Side-chain swaps in a minibinder against a Paenibacillus DUF2508 protein

The starting design was a 93-residue minibinder that laid two helices against a largely helical DUF2508 domain-containing protein from Paenibacillus. All structures and outcomes described here were computational predictions, untested by experiment.

Target sequence: MQKAALQEQREALAQDKQQLIGEIKKSHQEWIAAQAHFEFALDKDQIDYAIYALEAAEKRYEMLLKQAKQLQINLRDTAMQKEA

Starting binder sequence: EDSRFVRFIWRTLSRRSEILDDLADVLDDDDDEIEDEEEERFVRVIEKAVRYFLDNNGISKEAYEKLVTQFLANPPDSPESVAAILEEFAEAQ

Here is the predicted structure of the unmutated complex.
Amino acid sequence: MQKAALQEQREALAQDKQQLIGEIKKSHQEWIAAQAHFEFALDKDQIDYAIYALEAAEKRYEMLLKQAKQLQINLRDTAMQKEA
Amino acid sequence: EDSRFVRFIWRTLSRRSEILDDLADVLDDDDDEIEDEEEERFVRVIEKAVRYFLDNNGISKEAYEKLVTQFLANPPDSPESVAAILEEFAEAQ
Repeated sequence: MQKAALQEQREALAQDKQQLIGEIKKSHQEWIAAQAHFEFALDKDQIDYAIYALEAAEKRYEMLLKQAKQLQINLRDTAMQKEA
Repeated sequence: EDSRFVRFIWRTLSRRSEILDDLADVLDDDDDEIEDEEEERFVRVIEKAVRYFLDNNGISKEAYEKLVTQFLANPPDSPESVAAILEEFAEAQ
């Protein structure tokens, strides 16, 4: 049935968008945490480690934002309500 | 090493514009409040990196504001340009 297949596609897309919004929220918090870790790093070894962690967190956040852009997700309307 | 640190600064500066543009698109074009918060995080990362560089080279705090402003207002187009800017400030002391 063509209507049932279309409904299933819409529900799968809605689920994918919800999951991506959750990943963006989590990645944003991880980016904030990595940035704080870098800010408080005191010696060369701590700085070196913190740079790796910060770069990874920034890259993941950037990647997820690009995915959201491709799916035309508006974080103000759907993702920015609450909880991580 | 120093070359990895230089590439870190360059990548941070080069990704800043792209991340903010993507965020603006996702936040319905122009949400200055949220973009300001993200910009502040990029600025703090650059400020910490510059402070670490200056401390390791014994360079004055007054160079700090100049160097941060130079990186943010005129982002270098290569890791070599970042290195040249850092070396210029180290030599000026």

Binder helix 1 ran along the target from Y52 to L75, with its F8 against target F38, I51, L54 and E55, and its I19 against target Y61 and E62. Helix 2 covered target H28 through E39 and reached I47. Each candidate was compared with the reference, the best design up to that point. Swaps always name binder residues, and the partners given for them belong to the target.

1. The candidate carried S3E/R15Y/V26L/E38V. S3 had no steady partner, R15 formed a salt bridge with E58, V26 lay against A68, K69 and L75, and E38 hydrogen-bonded to H28 and touched Y61. The predicted consequence was strengthened binding, and this became the reference. Y15 rested on E58 and K59, L26 additionally reached L65, and V38 met W31, while E3 stayed free. Added nonpolar contact probably helped, though no swap was isolated.

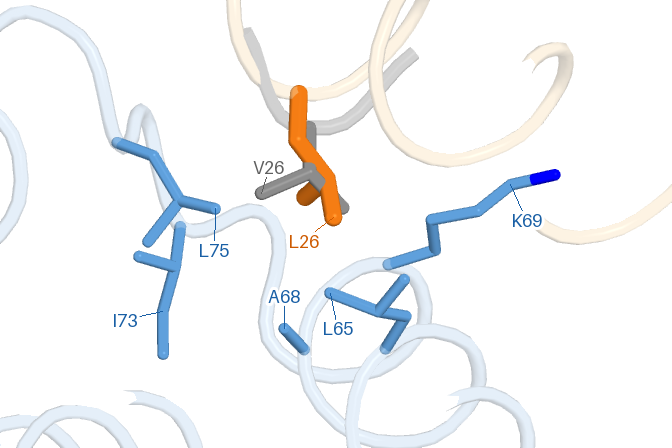
V26L beside target L65, A68, K69 and L75, with the old side chain gray, the new one orange and target residues blue. In every panel, a dashed line is a polar contact in that particular model; the text counts only contacts that most of the models share.

2. Consider L26Q/F42A. L26 sat among L65, A68, K69 and L75, and F42 lay against W31 and E58. Relative to the reference, predicted affinity was sharply lowered. No reliable binding arrangement emerged. A polar amide at one greasy site and the loss of a ring at the other may each have been costly.

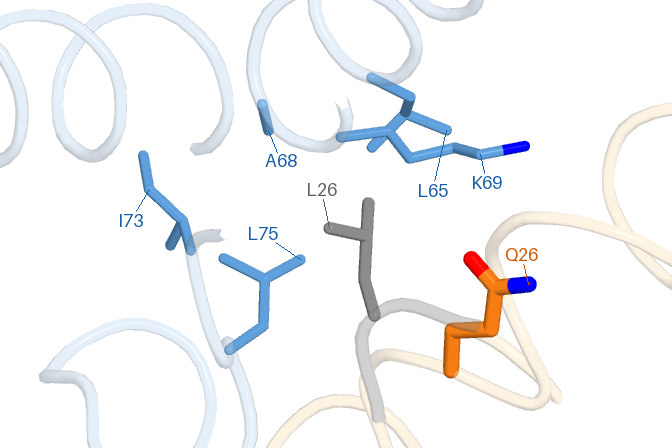
L26Q overlaid on the reference pose, near target L65, A68, K69 and L75.

3. Y15W/R41W/K48R/Y52W enlarged residues on both helices. Y15 had touched E58 and K59; R41 had touched W31, I32 and Q35; K48 had lain on F38 and E39 with hydrogen bonds to the target backbone; and binder Y52 had met I47. One would expect this variant to bind far more weakly than the reference. Its placement was uncertain, possibly because the interface could not hold so much added bulk.

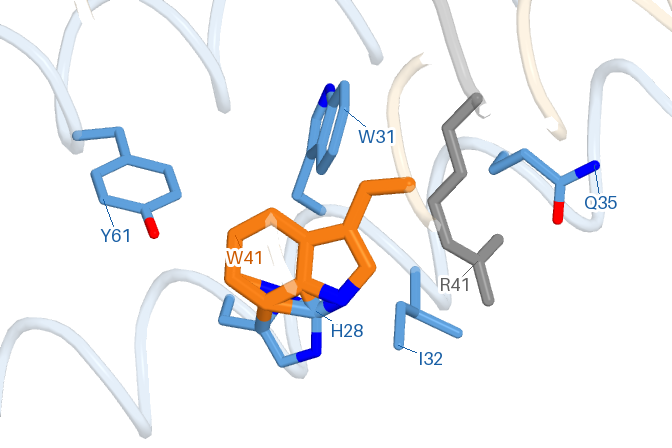
R41W with target H28, W31, I32 and Q35.

4. I19M/L26F altered helix 1, where I19 contacted Y61, E62 and L65, and L26 occupied the site around A68. The modelled consequence was greatly weakened binding. Yet M19 added E58, and F26 reached I21, I24 and N74. F26 no longer touched K69, nor did binder D22 lie against it, and binder L27 lost a backbone hydrogen bond to R76. The ring may have disturbed this end of the helix, but the contacts did not explain so large a drop.

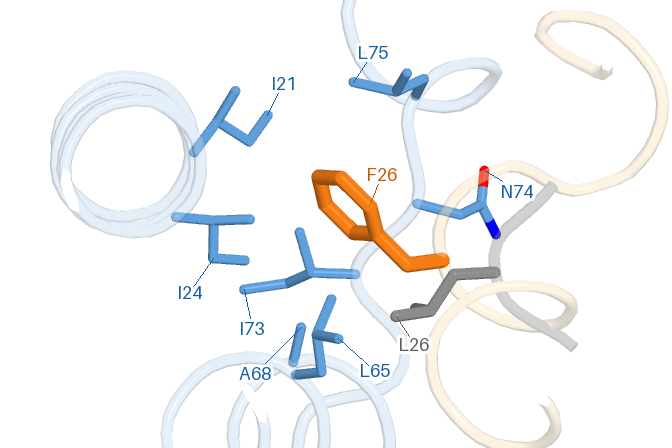
L26F among target I21, I24, L65, A68, N74 and L75.

5. Consider F8L/T12Y/V38F/R44N. F8 spanned F38, I51, L54 and E55, T12 hydrogen-bonded to E58, V38 touched W31, and R44 paired with E39. Predicted affinity was lowered relative to the reference. The binder shifted, with Y12 and binder F38 both against W31, while L8 lost I51 and E55 and N44 had no steady partner. The new rings apparently did not repay the smaller side chain at 8 and the lost salt bridge.

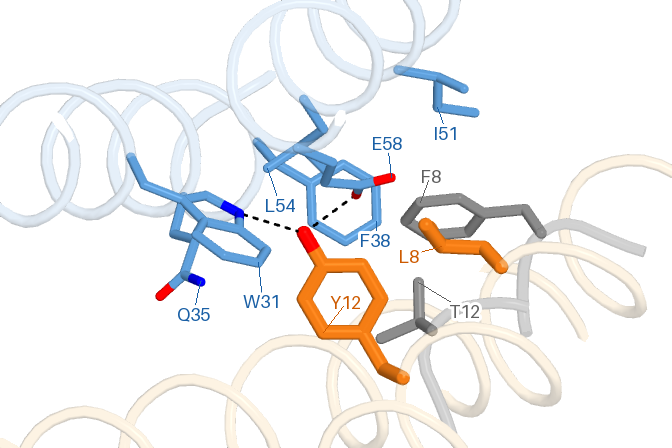
F8L/T12Y near target W31, F38, I51, L54 and E58, with the previous binder overlaid on the new pose.

6. The candidate carried I19Y/I34A/R41W/A49M. I19 had lain on Y61, E62 and L65, I34 on M80 and Q81, and R41 on W31, I32 and Q35, while A49 had grazed F38. Much weaker binding than the reference would be expected. The complex could not be modelled reliably. Crowding at 19, 41 or 49 was plausible, and R41W had now appeared in two poor candidates, though never alone.

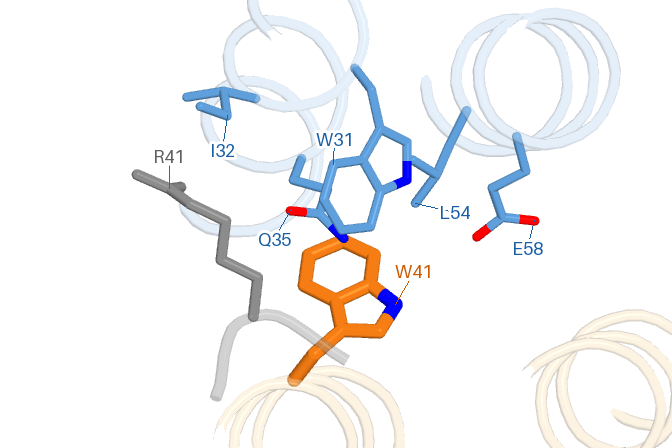
R41W overlaid on the reference pose, near target W31, I32 and Q35.

7. D22T/K48V removed two charges. D22 had touched L65 and formed a salt bridge with K69, but sat near the like-charged E62; K48 had lain on F38 and E39 and hydrogen-bonded to the backbone of E39 and A41. The predicted consequence was strengthened binding, and the candidate became the reference. T22 still touched L65 and K69, and V48 still touched F38 and E39. Binder E18 regained a salt bridge to K66, and binder E37 bonded to H28. Valine may have suited the F38 ring better than lysine, and threonine may have eased repulsion from E62.

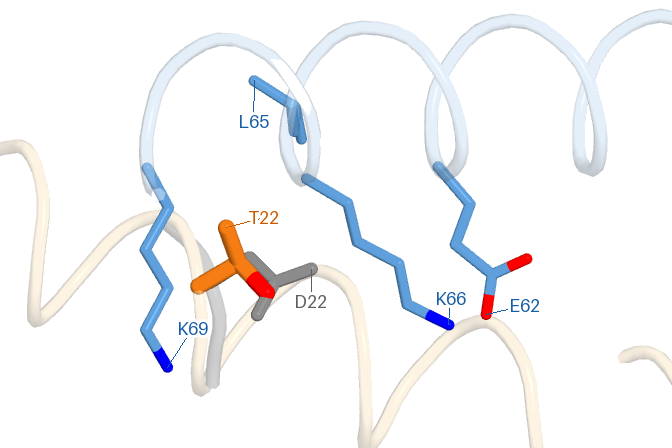
D22T with target E62, L65, K66 and K69.

8. Consider F5V/V45F. F5 covered I47 and I51, and V45 sat against Q35 and L54. Predicted affinity fell far below that of the reference, and no dependable pose was found. A phenyl ring may have been too large for the site at 45, while valine at 5 may have been too short to reach its partners.

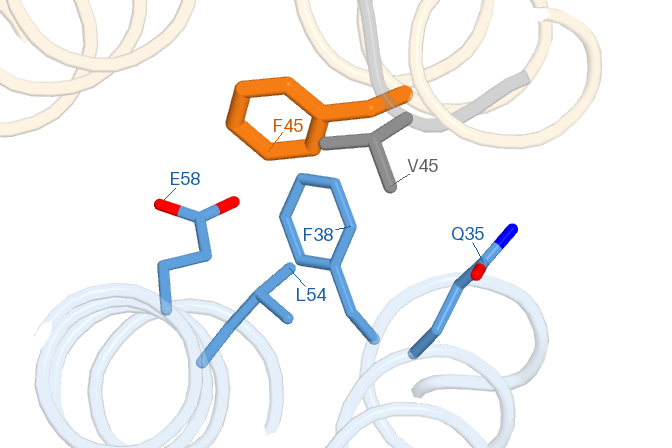
V45F overlaid on the reference pose, near target Q35, F38, L54 and E58.

9. In E18F/D25T/E37D/F42W, the original E18 paired with K66 and lay near E62, D25 paired with K69, E37 bonded to H28, and F42 touched W31 and E58. One would expect the variant to bind far more weakly than the reference. Its position was unresolved. Two salt-bridging side chains were removed and the ring at 42 was enlarged, and these effects could not be separated.

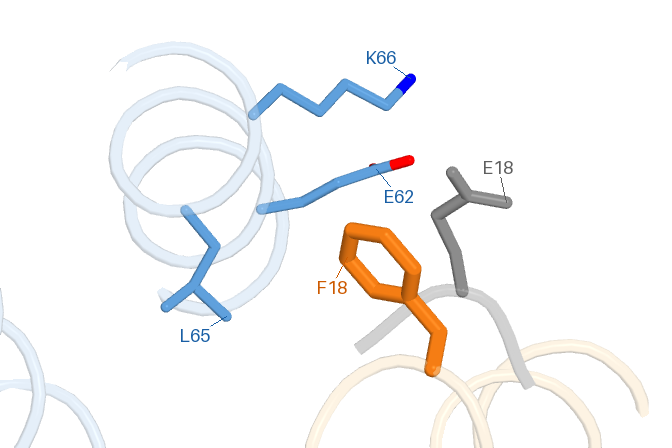
E18F with target E62, L65 and K66.

10. The candidate carried F5L/Y15S/T22D/R41E. F5 had touched I47 and I51; Y15 had touched E58, K59 and E62; T22 had touched L65 and K69; and R41 had touched W31, I32 and Q35. The predicted consequence was roughly preserved binding, and the reference was kept. L5 held only I51 and S15 made little contact, but D22 restored the K69 salt bridge and E41 hydrogen-bonded to H28. Either gains offset losses or these positions were fairly permissive.

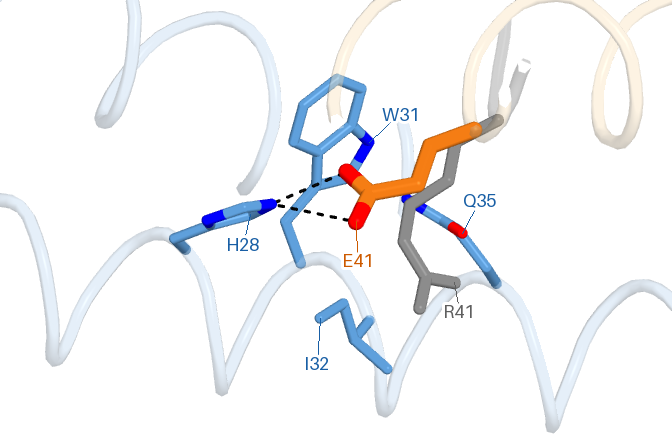
R41E with target H28, W31, I32 and Q35.

11. Consider F5I/F8T/T22F/V48W. F5 and F8 together covered the patch of F38, I47, I51 and L54, T22 lay on L65 and K69, and V48 lay on F38 and E39. Predicted affinity was greatly lowered relative to the reference, with no trustworthy arrangement. Threonine at 8 probably left much of the patch uncovered, and large rings at 22 and 48 may have added crowding.

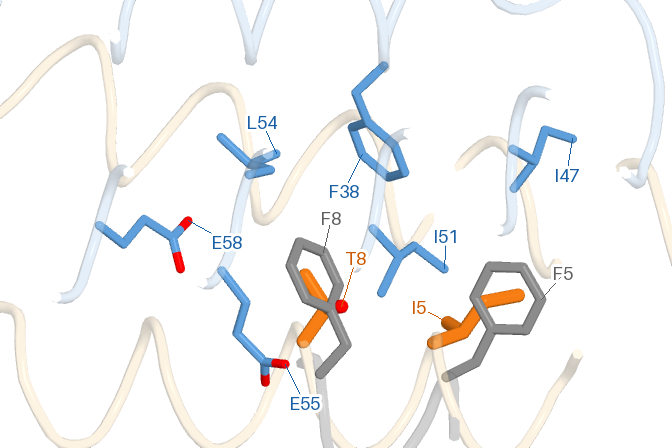
F8T/F5I overlaid on the reference pose, near target F38, I47, I51 and L54.

12. R41Q/F42I changed neighbors on helix 2 that both touched W31, with R41 also meeting I32 and Q35, and F42 meeting E58. Far weaker binding than the reference would be expected. The binder could not be placed with confidence. Because glutamate had been tolerated at 41 in candidate 10, losing the phenyl ring beside W31 was the likelier cause.

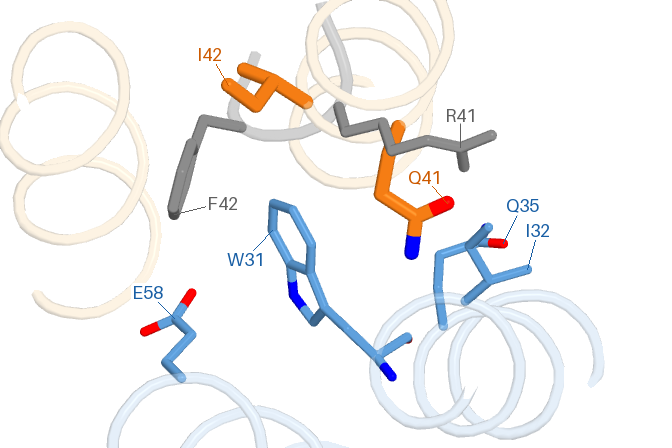
R41Q/F42I with target W31, I32, Q35 and E58.

13. The candidate carried L23I/L26V/R44H/A49N. L23 had rested on L65, L26 on L65, A68 and K69, and A49 on F38, while R44 only brushed Q35 and E39. The computed consequence was severely weakened binding, without a dependable pose. Valine at 26 had been accommodated in the starting design, so suspicion fell more on altered branching at 23 or a polar amide against target F38.

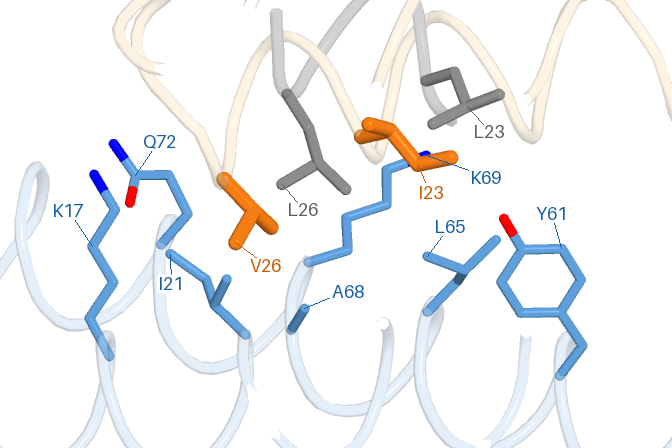
L26V/L23I with target Y61, L65, A68 and K69.

14. Consider E1W/I19K/T22R/D25Y. E1 formed a salt bridge with K44, I19 touched Y61, E62 and L65, T22 touched L65 and K69, and D25 paired with K69. Predicted affinity dropped far below that of the reference, and the pose was undetermined. Removing acids and adding bases near target K66 and K69 probably caused repulsion, and lysine was likely a poor match for the nonpolar site at 19.

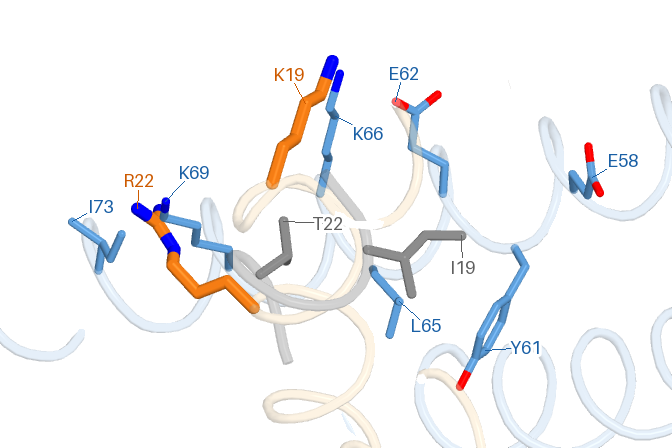
I19K/T22R overlaid on the reference pose, near target Y61, E62, L65, K66 and K69.

15. F8Y/I19E made two helix 1 residues more polar. F8 had faced F38, I51, L54 and E55, and I19 had faced Y61, E62 and L65. One would expect this variant to bind much more weakly than the reference. No convincing complex was obtained. The tyrosine hydroxyl may have been buried without a partner, and the glutamate may have been repelled by E62.

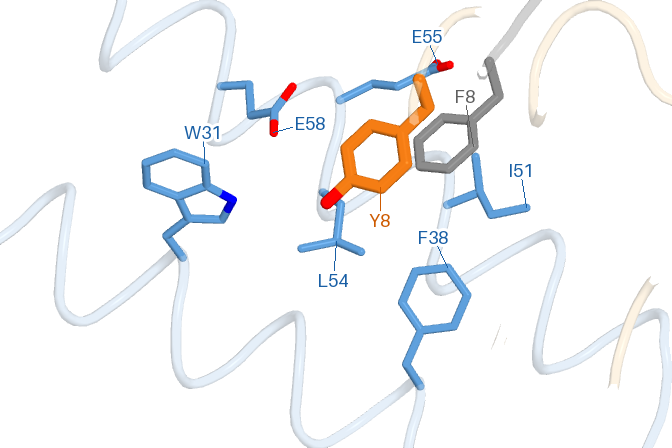
F8Y with target F38, I51, L54 and E55.

16. The candidate carried R4N/I19E/L23H/Y52N. R4 had bonded to target D48 and Y52, I19 and L23 had shared L65, and binder Y52 had touched F38 and I47 while bonding to the backbone of F38 and E39. The predicted consequence was greatly weakened binding, with placement again uncertain. Shorter or more polar side chains probably undermined several separate parts of the interface.

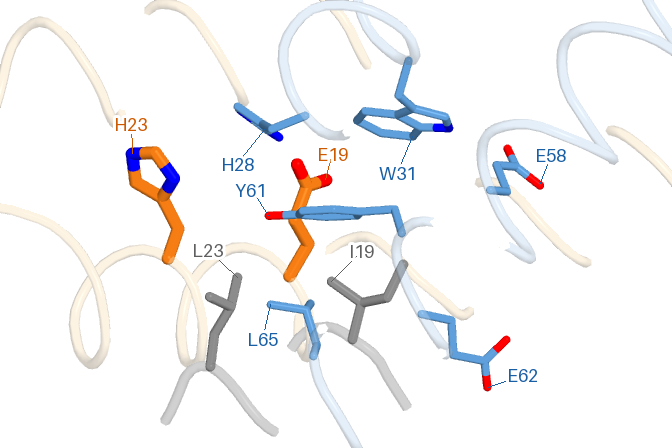
I19E/L23H with target Y61, E62 and L65.

17. Consider E1Y/I19M/D25W/E37S. E1 and D25 paired with K44 and K69, respectively, I19 touched Y61, E62 and L65, and E37 bonded to H28. Relative to the reference, predicted affinity was sharply lowered, and no pose was credible. Lost charge pairing may have contributed, as may methionine at 19, which was shared with candidate 4.

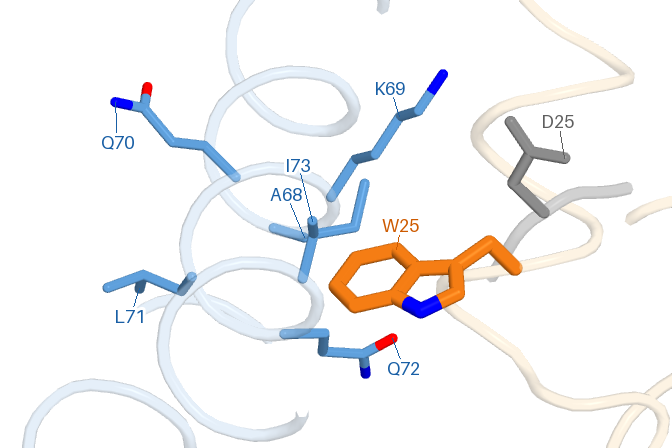
D25W overlaid on the reference pose, near target A68, K69, Q72 and I73.

18. The candidate carried F5L/E18S/I34L/V45I. F5 had touched I47 and I51, E18 had paired with K66 while lying close to E62, I34 had no steady partner, and V45 had touched Q35 and L54. One would expect tighter binding than the reference, which this candidate replaced. S18 hydrogen-bonded to E62 and I45 reached W31, while L5 kept I51 and L34 grazed H28 and Y61. Relieved repulsion and slightly fuller packing were plausible reasons, although neither was isolated.

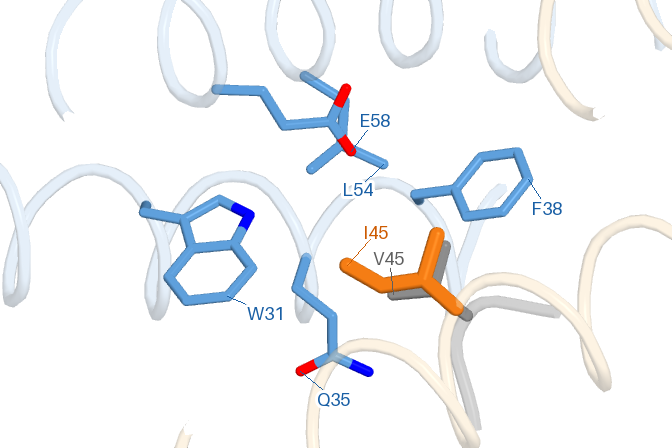
V45I with target W31, Q35, F38 and L54.

Candidate 18 was the best design overall, with a confidently modelled interface and much stronger predicted binding than the start. It combined the swaps of candidates 1, 7 and 18: S3E/F5L/R15Y/E18S/D22T/V26L/I34L/E38V/V45I/K48V.

Final binder sequence: EDERLVRFIWRTLSYRSSILDTLADLLDDDDDELEDEVEERFVRIIEVAVRYFLDNNGISKEAYEKLVTQFLANPPDSPESVAAILEEFAEAQ

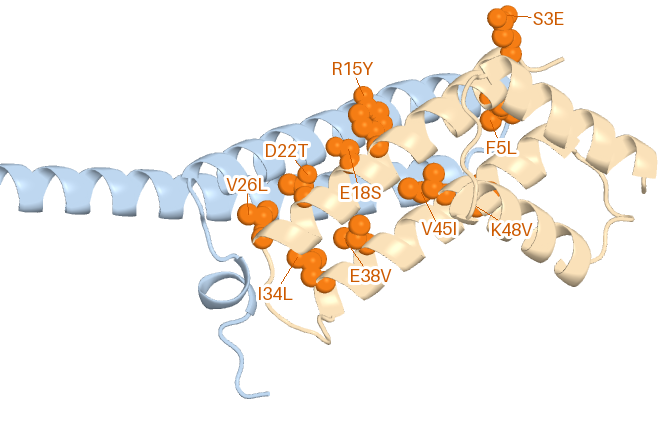
The final complex, with the target pale blue, the binder pale orange and side chains that differ from the start as orange spheres.

Because swaps were always made in groups, preferences at single positions remained inferences. The predictions favored a nonpolar core of binder F8 on target F38, I51 and L54, binder I19 on target Y61 and L65, and binder F42 on target W31. Every candidate that altered one of these three fared worse. Around them, the models favored medium aliphatic side chains: leucine at binder 23 and 26 along target L65 and A68, valine at 38 and isoleucine at 45 beside target W31, and valine at 48 with alanine at 49 against target F38, where binder Y52 also lay.

At the edges, the predictions favored small hydroxyl side chains at binder 18 and 22, near target E62, and retention of binder R4, D25 and R44 opposite target D48, K69 and E39. Binder positions 5, 15 and 41 appeared to allow some variation. The predictions disfavored charged or polar residues in the core, new bulky rings at binder 26, 41, 45 or 48, and positive charge facing target K66 and K69.